# Interface review of a minibinder for a Rieske 2Fe-2S protein

The target is a Rieske 2Fe-2S domain-containing protein from Pseudomonadota, or possibly one domain of it.

Target sequence: MKTSELIAAGETYLCEVADVPEGGAKRVELAGRPPIGVFNLDGALHAIDDTCSHGNASLCDGEIDTEDGIVACPYHEGCFDIRTGAAVSAPCILPVRVWPISIVDGKVYLDEESR

Starting binder: QRSRAGRREYRRAMMHVTRVAKEVKAAARGQATEAELERAILPQLSPLEREAFLENPEPLMLLQ

Here is the predicted structure of the unmutated complex.
């Protein structure tokens, strides 16, 4: 808890917790890398790559099913497991990357230990 | 897909199709042709799932 607060002070800021309401998502643009999507499933935030592994679609624009924990890619409706990044429905085959995050004072940060 | 419930049902069907395809490919250990994989996959699917699979089988054959 205290250690993660100190680490978050040195890590990359993503968004506010309030930007990602229940069942919603926030697309975060970062310099020099593909955007990250932050999703809210039952009050818990999850960050995955926003770019669908099948095409150039934004997963944050896709339909979210919070009960099944998936997001449907808006172009061809292939699905990803938001918690694991796994491609769980064709035509999506390859997973997207999951990014560990920390929350400090209502702010979401990318965890530097995300390797 | 007209309703939220209808889209959810379709997505769950496609997740089942995907799971079956992955399991068949894993059992084949890279030793089956696409035609052989298809013949092993299709009997395990409902009629609606078979229609969905046949509309776009290629991504399922490329599972890794």
């Amino acid at each position: 808890m205290k250690t993660s607060e100190l680490i978050a002070a040195g890590e990359t800021y993503l968004c506010e917790v309030a930007d990602v309401p229940e069942g919603g998502a926030k697309r975060v643009e970062l310099a020099g890398r593909p955007p990250i999507g932050v999703f809210n499933l039952d009050g818990a935030l999850h960050a995955i790559d926003d770019t669908c592994s099948h095409g150039n679609a934004s997963l944050c624009d896709g339909e979210i099913d919070t009960e099944d924990g998936i997001v449907a890619c808006p172009y061809h409706e292939g699905c990803f497991d938001i918690r694991t990044g796994a491609a769980v429905s064709a035509p999506c085959i390859l997973p997207v990357r999951v990014w560990p995050i920390s929350i400090v004072d209502g702010k979401v940060y990318l965890d530097e230990e995300s390797r | 897909q007209r309703s939220r419930a209808g889209r959810r049902e379709y997505r769950r069907a496609m997740m089942h199709v995907t799971r079956v395809a992955k399991e068949v490919k894993a059992a084949a250990r890279g030793q089956a042709t696409e035609a052989e994989l298809e013949r092993a996959i299709l009997p395990q699917l409902s009629p609606l799932e078979r229609e969905a699979f046949l509309e776009n089988p290629e991504p399922l054959m490329l599972l890794q």

Every structure and outcome here is a computed prediction, and none is a laboratory measurement.

## Helix 1 and the target's strands

The first mutant changes the binder's Y to N at position 10 and R to Y at position 11, both in helix 1. Y10 only grazes target E77, while R11 forms a salt bridge with target E63 and lies against target A72 and C79. Predicted affinity falls sharply, and the starting binder remains the baseline. The mutant has no reliable modelled placement. Loss of the charge pair is a likely cause, though the two substitutions cannot be separated.

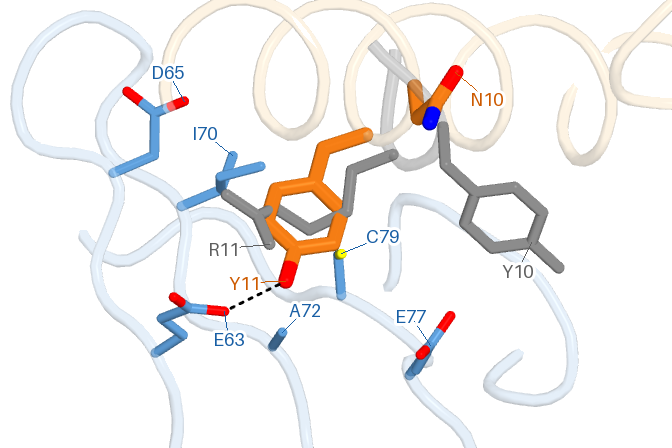
R to Y at position 11 and Y to N at position 10, with old side chains in gray, new ones in orange, and target residues including E63, A72, E77 and C79 in blue. These views use one predicted model apiece and draw its polar contacts as dashes; some don't hold up in repeat predictions, and the text doesn't count them.

Next come R to M at position 7 and K to I at position 22. In the baseline, R7 also pairs with target E63, and K22 donates a hydrogen bond to the backbone of target A87. The combination is predicted to be harmful. Its geometry is uncertain, but neither hydrophobic side chain can make the polar interaction it replaces, which may explain the loss.

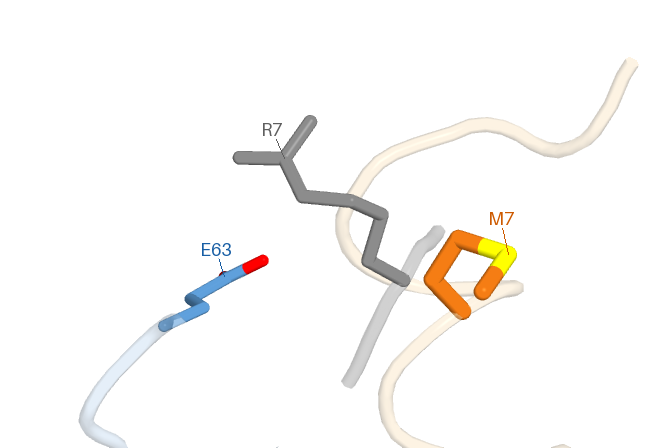
R to M at position 7, beside target E63.

Another mutant combines M to I at position 15 with S to T at position 46. M15 rests on the hydrophobic target residues I70 and V88, while S46 sits in a loop with no lasting hold on the target. The pair is predicted to be harmless but brings no clear gain, so the baseline stands. I15 keeps the contact with target V88 and gives up I70, suggesting that a shorter hydrophobic side chain is enough here.

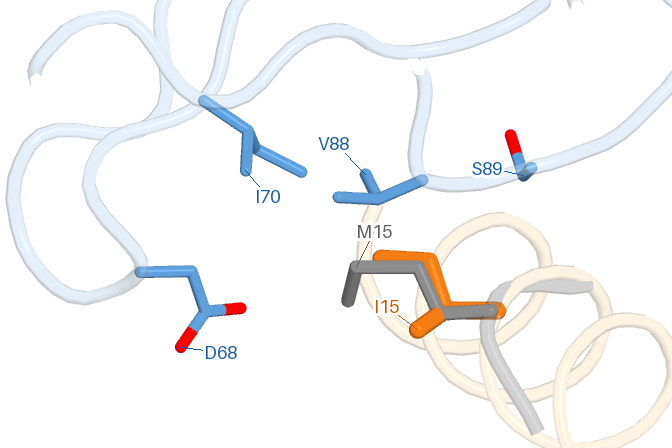
M to I at position 15, with target D68, I70, V88 and S89.

R to H at position 11 is then paired with T to L at position 18. R11 spans target E63, A72 and C79, and T18 nestles against target V88 and S89 while hydrogen bonding to the backbone of A90. Predicted affinity is much lower, and no dependable complex emerges. Histidine is short and mostly neutral, and leucine has no hydroxyl, so two polar anchors are probably lost at once.

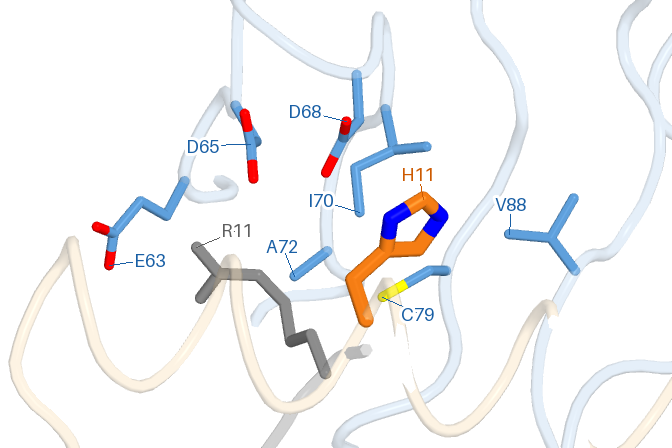
R to H at position 11, among target residues including E63, D65, A72 and C79.

## Helices 1 and 3 and the target's loops

The next substitutions are R to Y at position 7 and L to F at position 62. R7 is a charge partner of target E63, and L62, in helix 3, leans on target I93. Predicted affinity falls. With the binder's placement unresolved, the cause could be the missing positive charge, a poor fit of the larger ring near target I93, or both.

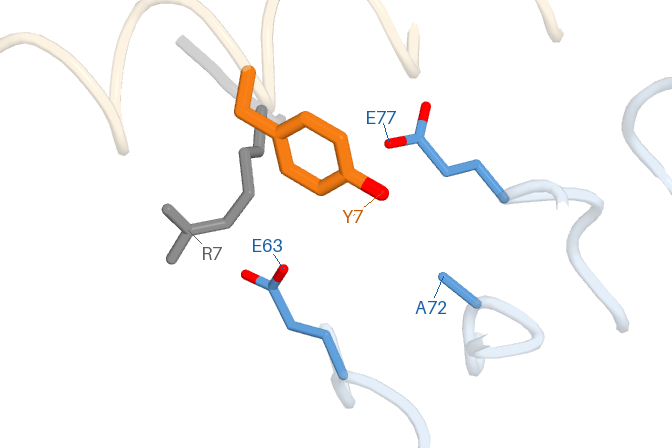
R to Y at position 7, with target E63, A72 and E77.

R to H at position 8 comes with P to F at position 59. R8 makes salt bridges to the target's acidic cluster of D65, E67 and D68, while P59 in helix 3 fits against target P91 and I93. This mutant is predicted to be harmful, and its contacts cannot be read with confidence. Histidine is probably a weak partner for several carboxylates, and phenylalanine may be too bulky for the proline's place.

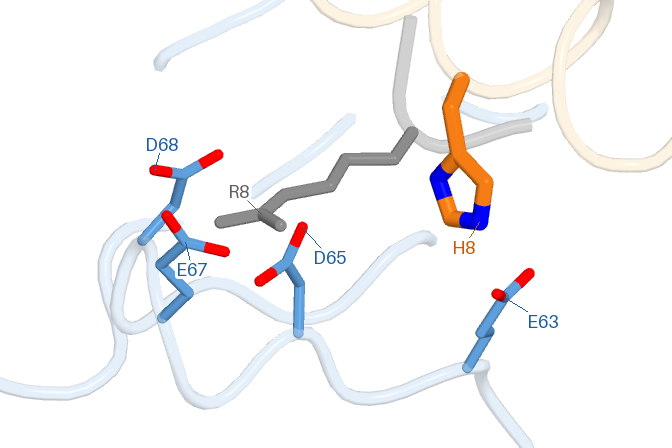
R to H at position 8, with target E63, D65, E67 and D68.

A further mutant carries M to G at position 14 and P to D at position 59. M14 brushes target S89 and A90, and P59 meets target P91 and I93. Predicted affinity is lower, with no trustworthy arrangement to inspect. Glycine may loosen helix 1, and aspartate would bring a charge to a nonpolar patch.

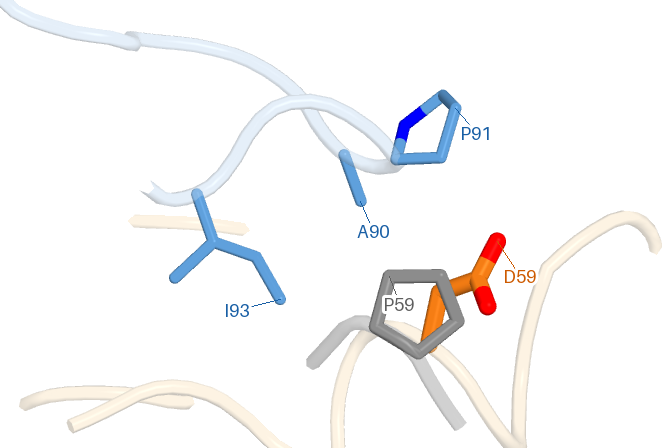
P to D at position 59, with target A90, P91 and I93.

K to M at position 25 is tried alongside L to V at position 60. K25 in helix 1 has no consistent target partner, whereas L60 in helix 3 presses on target A90. Predicted affinity rises, and this mutant becomes the baseline. M25 likewise has no partner, V60 only skims target A90, and binder L63 now settles against that alanine. Binder R8 loses its salt bridge to target D68 and its close packing with D65. The smaller valine may let the binder's C-terminal end seat differently, but neither substitution is tested alone.

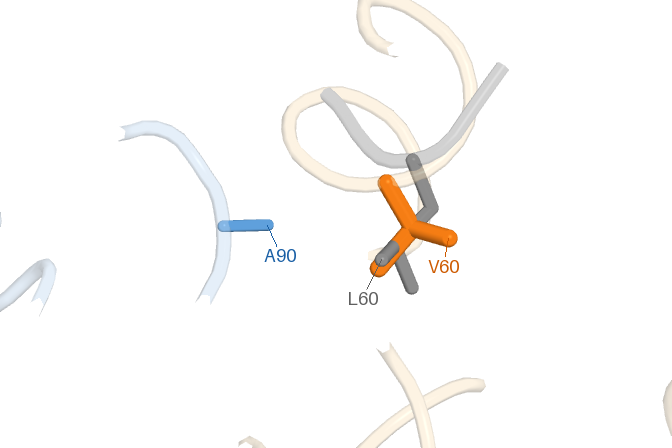
L to V at position 60 near target A90, with the old binder laid onto the new pose.

On this baseline, R to Y at position 11 is combined with M to T at position 15. R11 now bridges target E63 and D65 and lies against C79, while M15 covers target I70 and V88. The pair is predicted to be very harmful, and the modelled placement is unreliable. A plausible reading is that tyrosine breaks the charge pairs while threonine offers the neighbouring patch less hydrophobic surface.

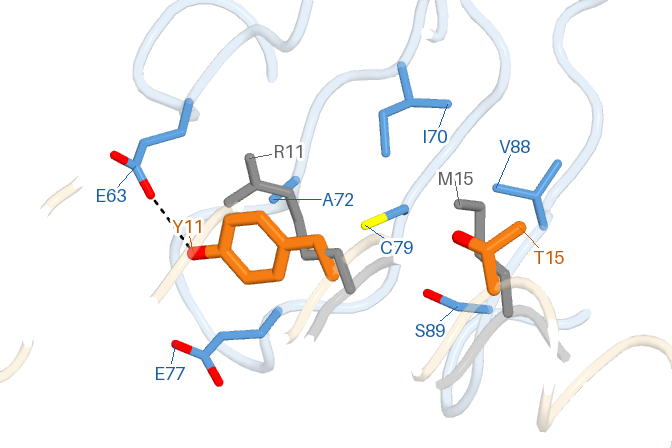
R to Y at position 11 and M to T at position 15, with target residues including E63, I70, C79 and V88.

Near the start of helix 1, the next mutant has R to V at position 4 and R to M at position 8. R4 makes only glancing contact with target E63, but R8 forms salt bridges with target D65 and E67. Predicted affinity falls steeply. No clear binding geometry results, though removing two positive charges opposite an acidic surface is a likely reason.

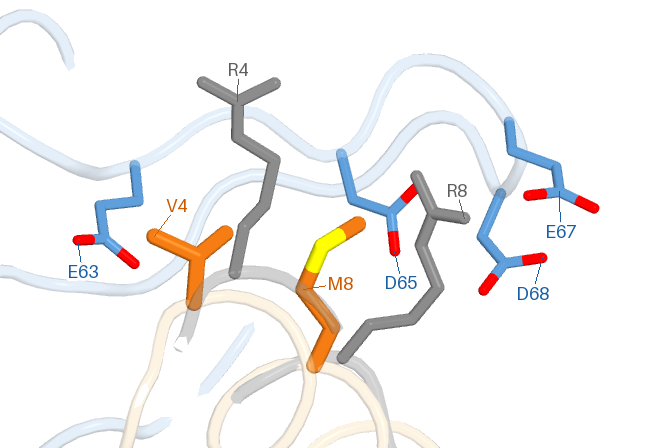
R to M at position 8 and R to V at position 4, with target E63, D65, E67 and D68.

R to Y at position 7 returns, now with V to Y at position 60. R7 is paired with target E63, and V60 just reaches target A90. Predicted affinity is lower than for the baseline. Y7 makes only faint contact with target E63 and E77, while Y60 sits on target A90 and binder L63 loses its contact there. The ring at position 60 seems merely to trade one contact for another, leaving the lost salt bridge uncompensated.

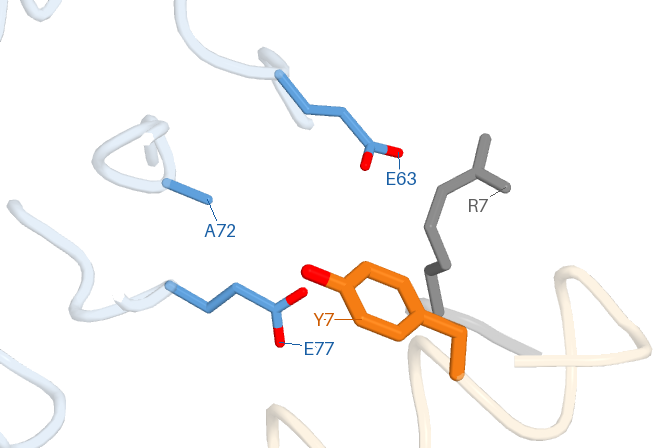
R to Y at position 7, shown with target E63, A72 and E77.

M to I at position 15 and S to T at position 46 are also revisited, this time in the binder carrying M25 and V60. M15 still touches target I70 and V88, and S46 has no regular partner. Here the pair is predicted to be helpful, and both substitutions join the baseline. As before, I15 retains only target V88 and T46 gains no lasting contact, so the contacts do not explain the gain. The earlier neutral result suggests that the effect depends on the rest of the sequence.

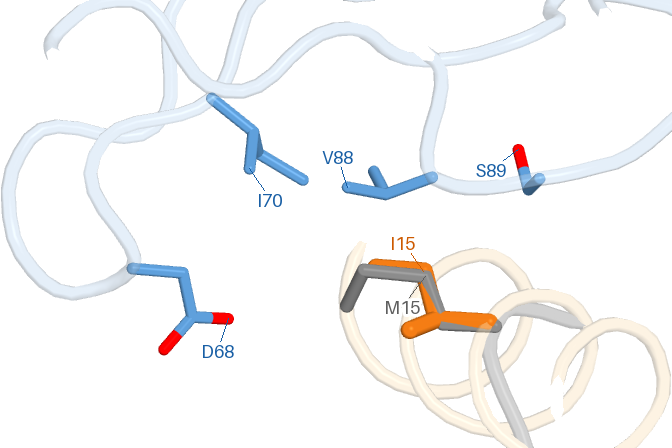
M to I at position 15, shown with target D68, I70, V88 and S89.

## The acidic patch and the binder's periphery

The following mutant makes R to A at position 4 and R to M at position 11. In the current baseline both arginines form salt bridges with target E63, and R11 also pairs with target D65 and touches C79. Predicted affinity falls. A4 hardly reaches target E63, while M11 lies across target E63, I70, A72 and C79. Binder R12 picks up target D65 and binder I15 picks up target I70, but binder R8 loses both its salt bridges. The added hydrophobic contact apparently cannot replace the disrupted charge network.

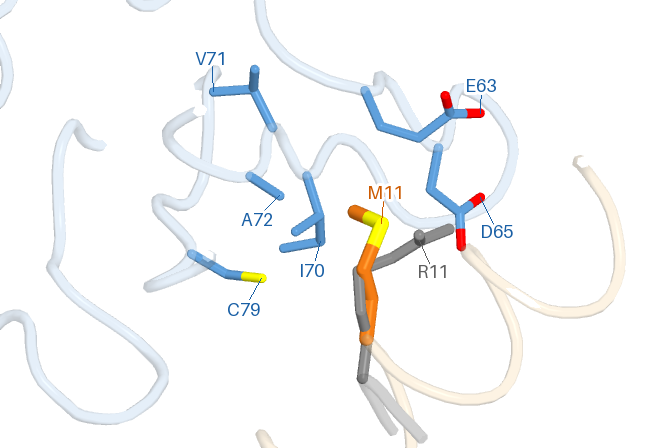
R to M at position 11, among target residues including E63, D65, I70, A72 and C79.

R to A at position 8 is coupled with L to R at position 63. R8 engages target D65 and E67, and L63, in the binder's terminal loop, rests on target A90 and I93. Predicted affinity is far lower, and the complex is too uncertain to interpret. Although the net charge is unchanged, a positive group moves from an acidic site to a nonpolar one, suggesting that the location of the charge matters.

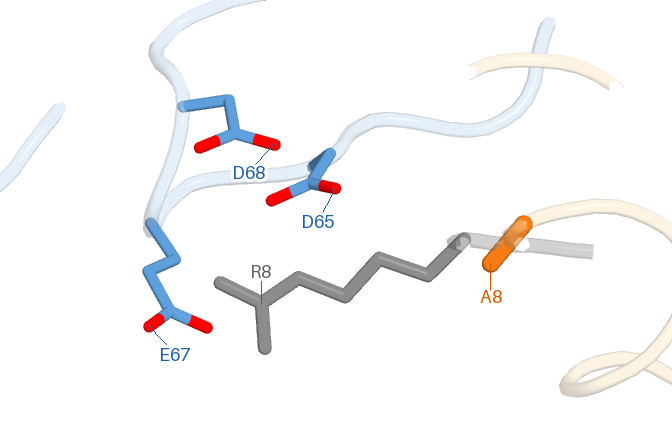
R to A at position 8, with target D65, E67 and D68.

Two neighbours in helix 3 change next, E to R at position 51 and A to V at position 52. Neither original residue is in sustained contact with the target. Predicted affinity is higher, and both substitutions are carried forward. R51 and V52 make no sustained contact either, so there is no direct explanation. A more positive binder may suit the acidic site, or the helix may sit differently within the binder's fold.

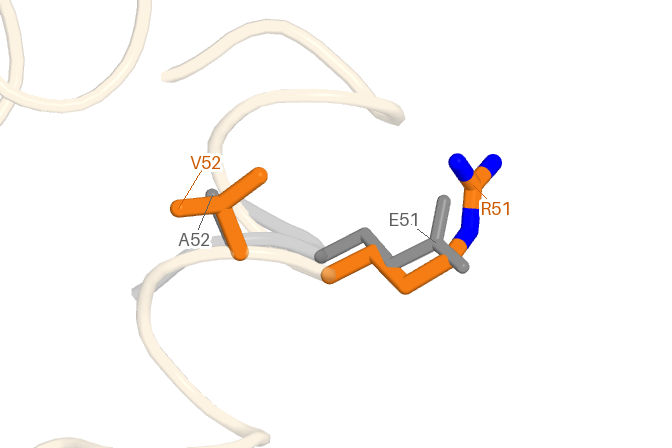
E to R at position 51 and A to V at position 52, with no target residue close enough to draw.

R to L at position 11 is then joined by E to R at position 55. R11 bridges target E63 and D65 and lies along I70 and C79, while E55 in helix 3 has no stable target partner. The mutant is predicted to be strongly harmful. L11 meets target A72, E77 and C79, and R55 finds no partner. Binder R7 and R12 gain salt bridges to target E77 and D65 respectively, and binder I15 reaches target I70, but binder R8 loses its bridges to target D65 and E67. As with methionine, an uncharged residue at position 11 seems to unsettle the neighbouring charge pairs, and extra positive charge elsewhere does not compensate.

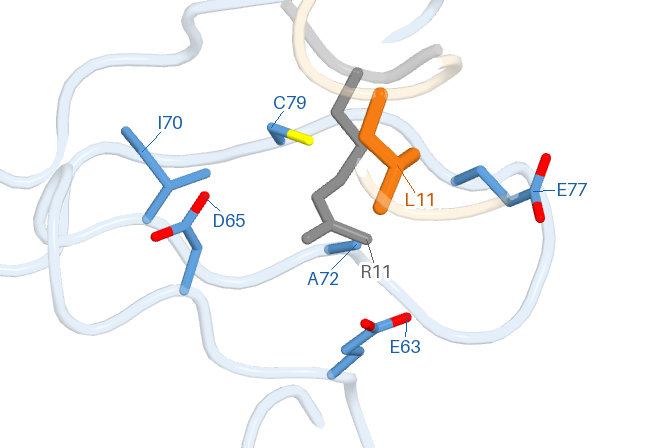
R to L at position 11, with target residues including E63, D65, A72, E77 and C79.

Another pairing is R to Y at position 8 with Y to H at position 10. R8 holds target D65 and E67 through salt bridges, and Y10 lightly touches target E77. Predicted affinity falls by a wide margin. Y8 only skirts target D65, E67 and D68, and H10 remains marginal at target E77. Binder R11 loses its bridge to target D65, and binder R7 fits less closely against target E63. Binder R11, T18 and K22 gain contacts with target A72, V88 and the A87 backbone respectively. Since little changes at position 10, the missing arginine is the likelier cause.

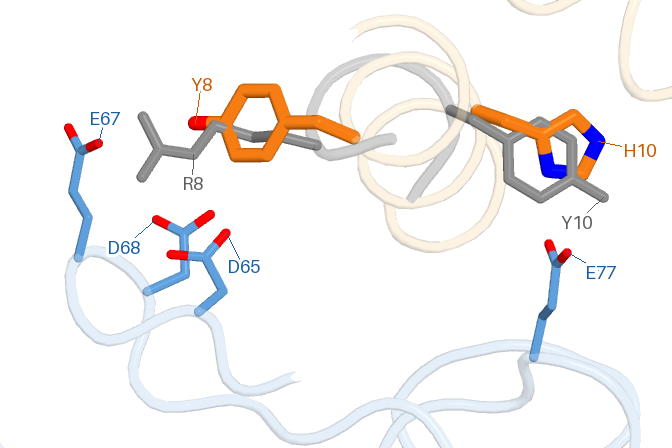
R to Y at position 8 and Y to H at position 10, with target D65, E67, D68 and E77.

Q to E at position 31, in a binder loop, is combined with P to K at position 57, in helix 3. Neither Q31 nor P57 touches the target consistently. The pair is predicted to be helpful and enters the baseline. E31 and K57 form no persistent contacts themselves, but binder M14 now rests on target A90 and binder T18 on target V88. Replacing the proline may adjust the fold and seat helix 1 more closely, although the gain cannot be assigned to either substitution.

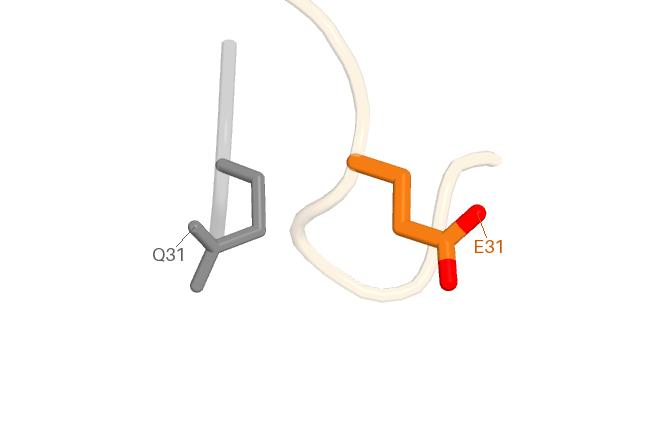
Q to E at position 31, with no target residue near enough to show.

## The interface as a whole

The best design overall is this last baseline: QRSRAGRREYRRAMIHVTRVAKEVMAAARGEATEAELERAILPQLTPLERRVFLENKEPVMLLQ

It carries I15, M25, E31, T46, R51, V52, K57 and V60 as its substituted residues. Its predicted affinity is much higher than that of the starting binder, and its interface is modelled with confidence.

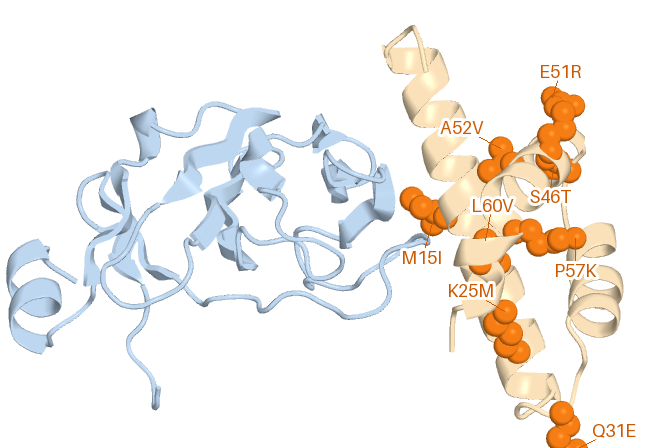
The whole final complex, with the target in pale blue, the binder in pale orange, and side chains that differ from the start as orange spheres.

The predictions favor a helix that presents arginines to the target's acidic patch. Binder R7 pairs with target E63, binder R8 with target D65 and E67, and binder R11 with target E63 and D65 while also lying against C79. Binder R12 pairs with target E67 and D68, though it is never varied. Arginine probably suits this surface because it combines reach, charge and a stem that can pack. Every mutant that replaces R7, R8 or R11 has lower predicted affinity, with the caveats that each carries a second substitution and lysine is untested.

Beside the charged patch, the predictions favor modest, mostly nonpolar side chains against the target loop from V88 to I93. On the binder these are methionine at position 14, isoleucine at 15, proline at 59 and leucine at 63, together with a threonine at 18 that can hydrogen bond to the backbone of target A90. A small valine at position 60 appears to leave room for binder L63.

The changes to avoid, on this computed evidence, are neutral replacements for the central arginines, whether aromatic or aliphatic, and more tentatively charges or bulky rings facing the nonpolar loop. The predicted gains all come with those arginines intact, from pairs of substitutions that make conservative hydrophobic changes at the interface or alter positions outside it.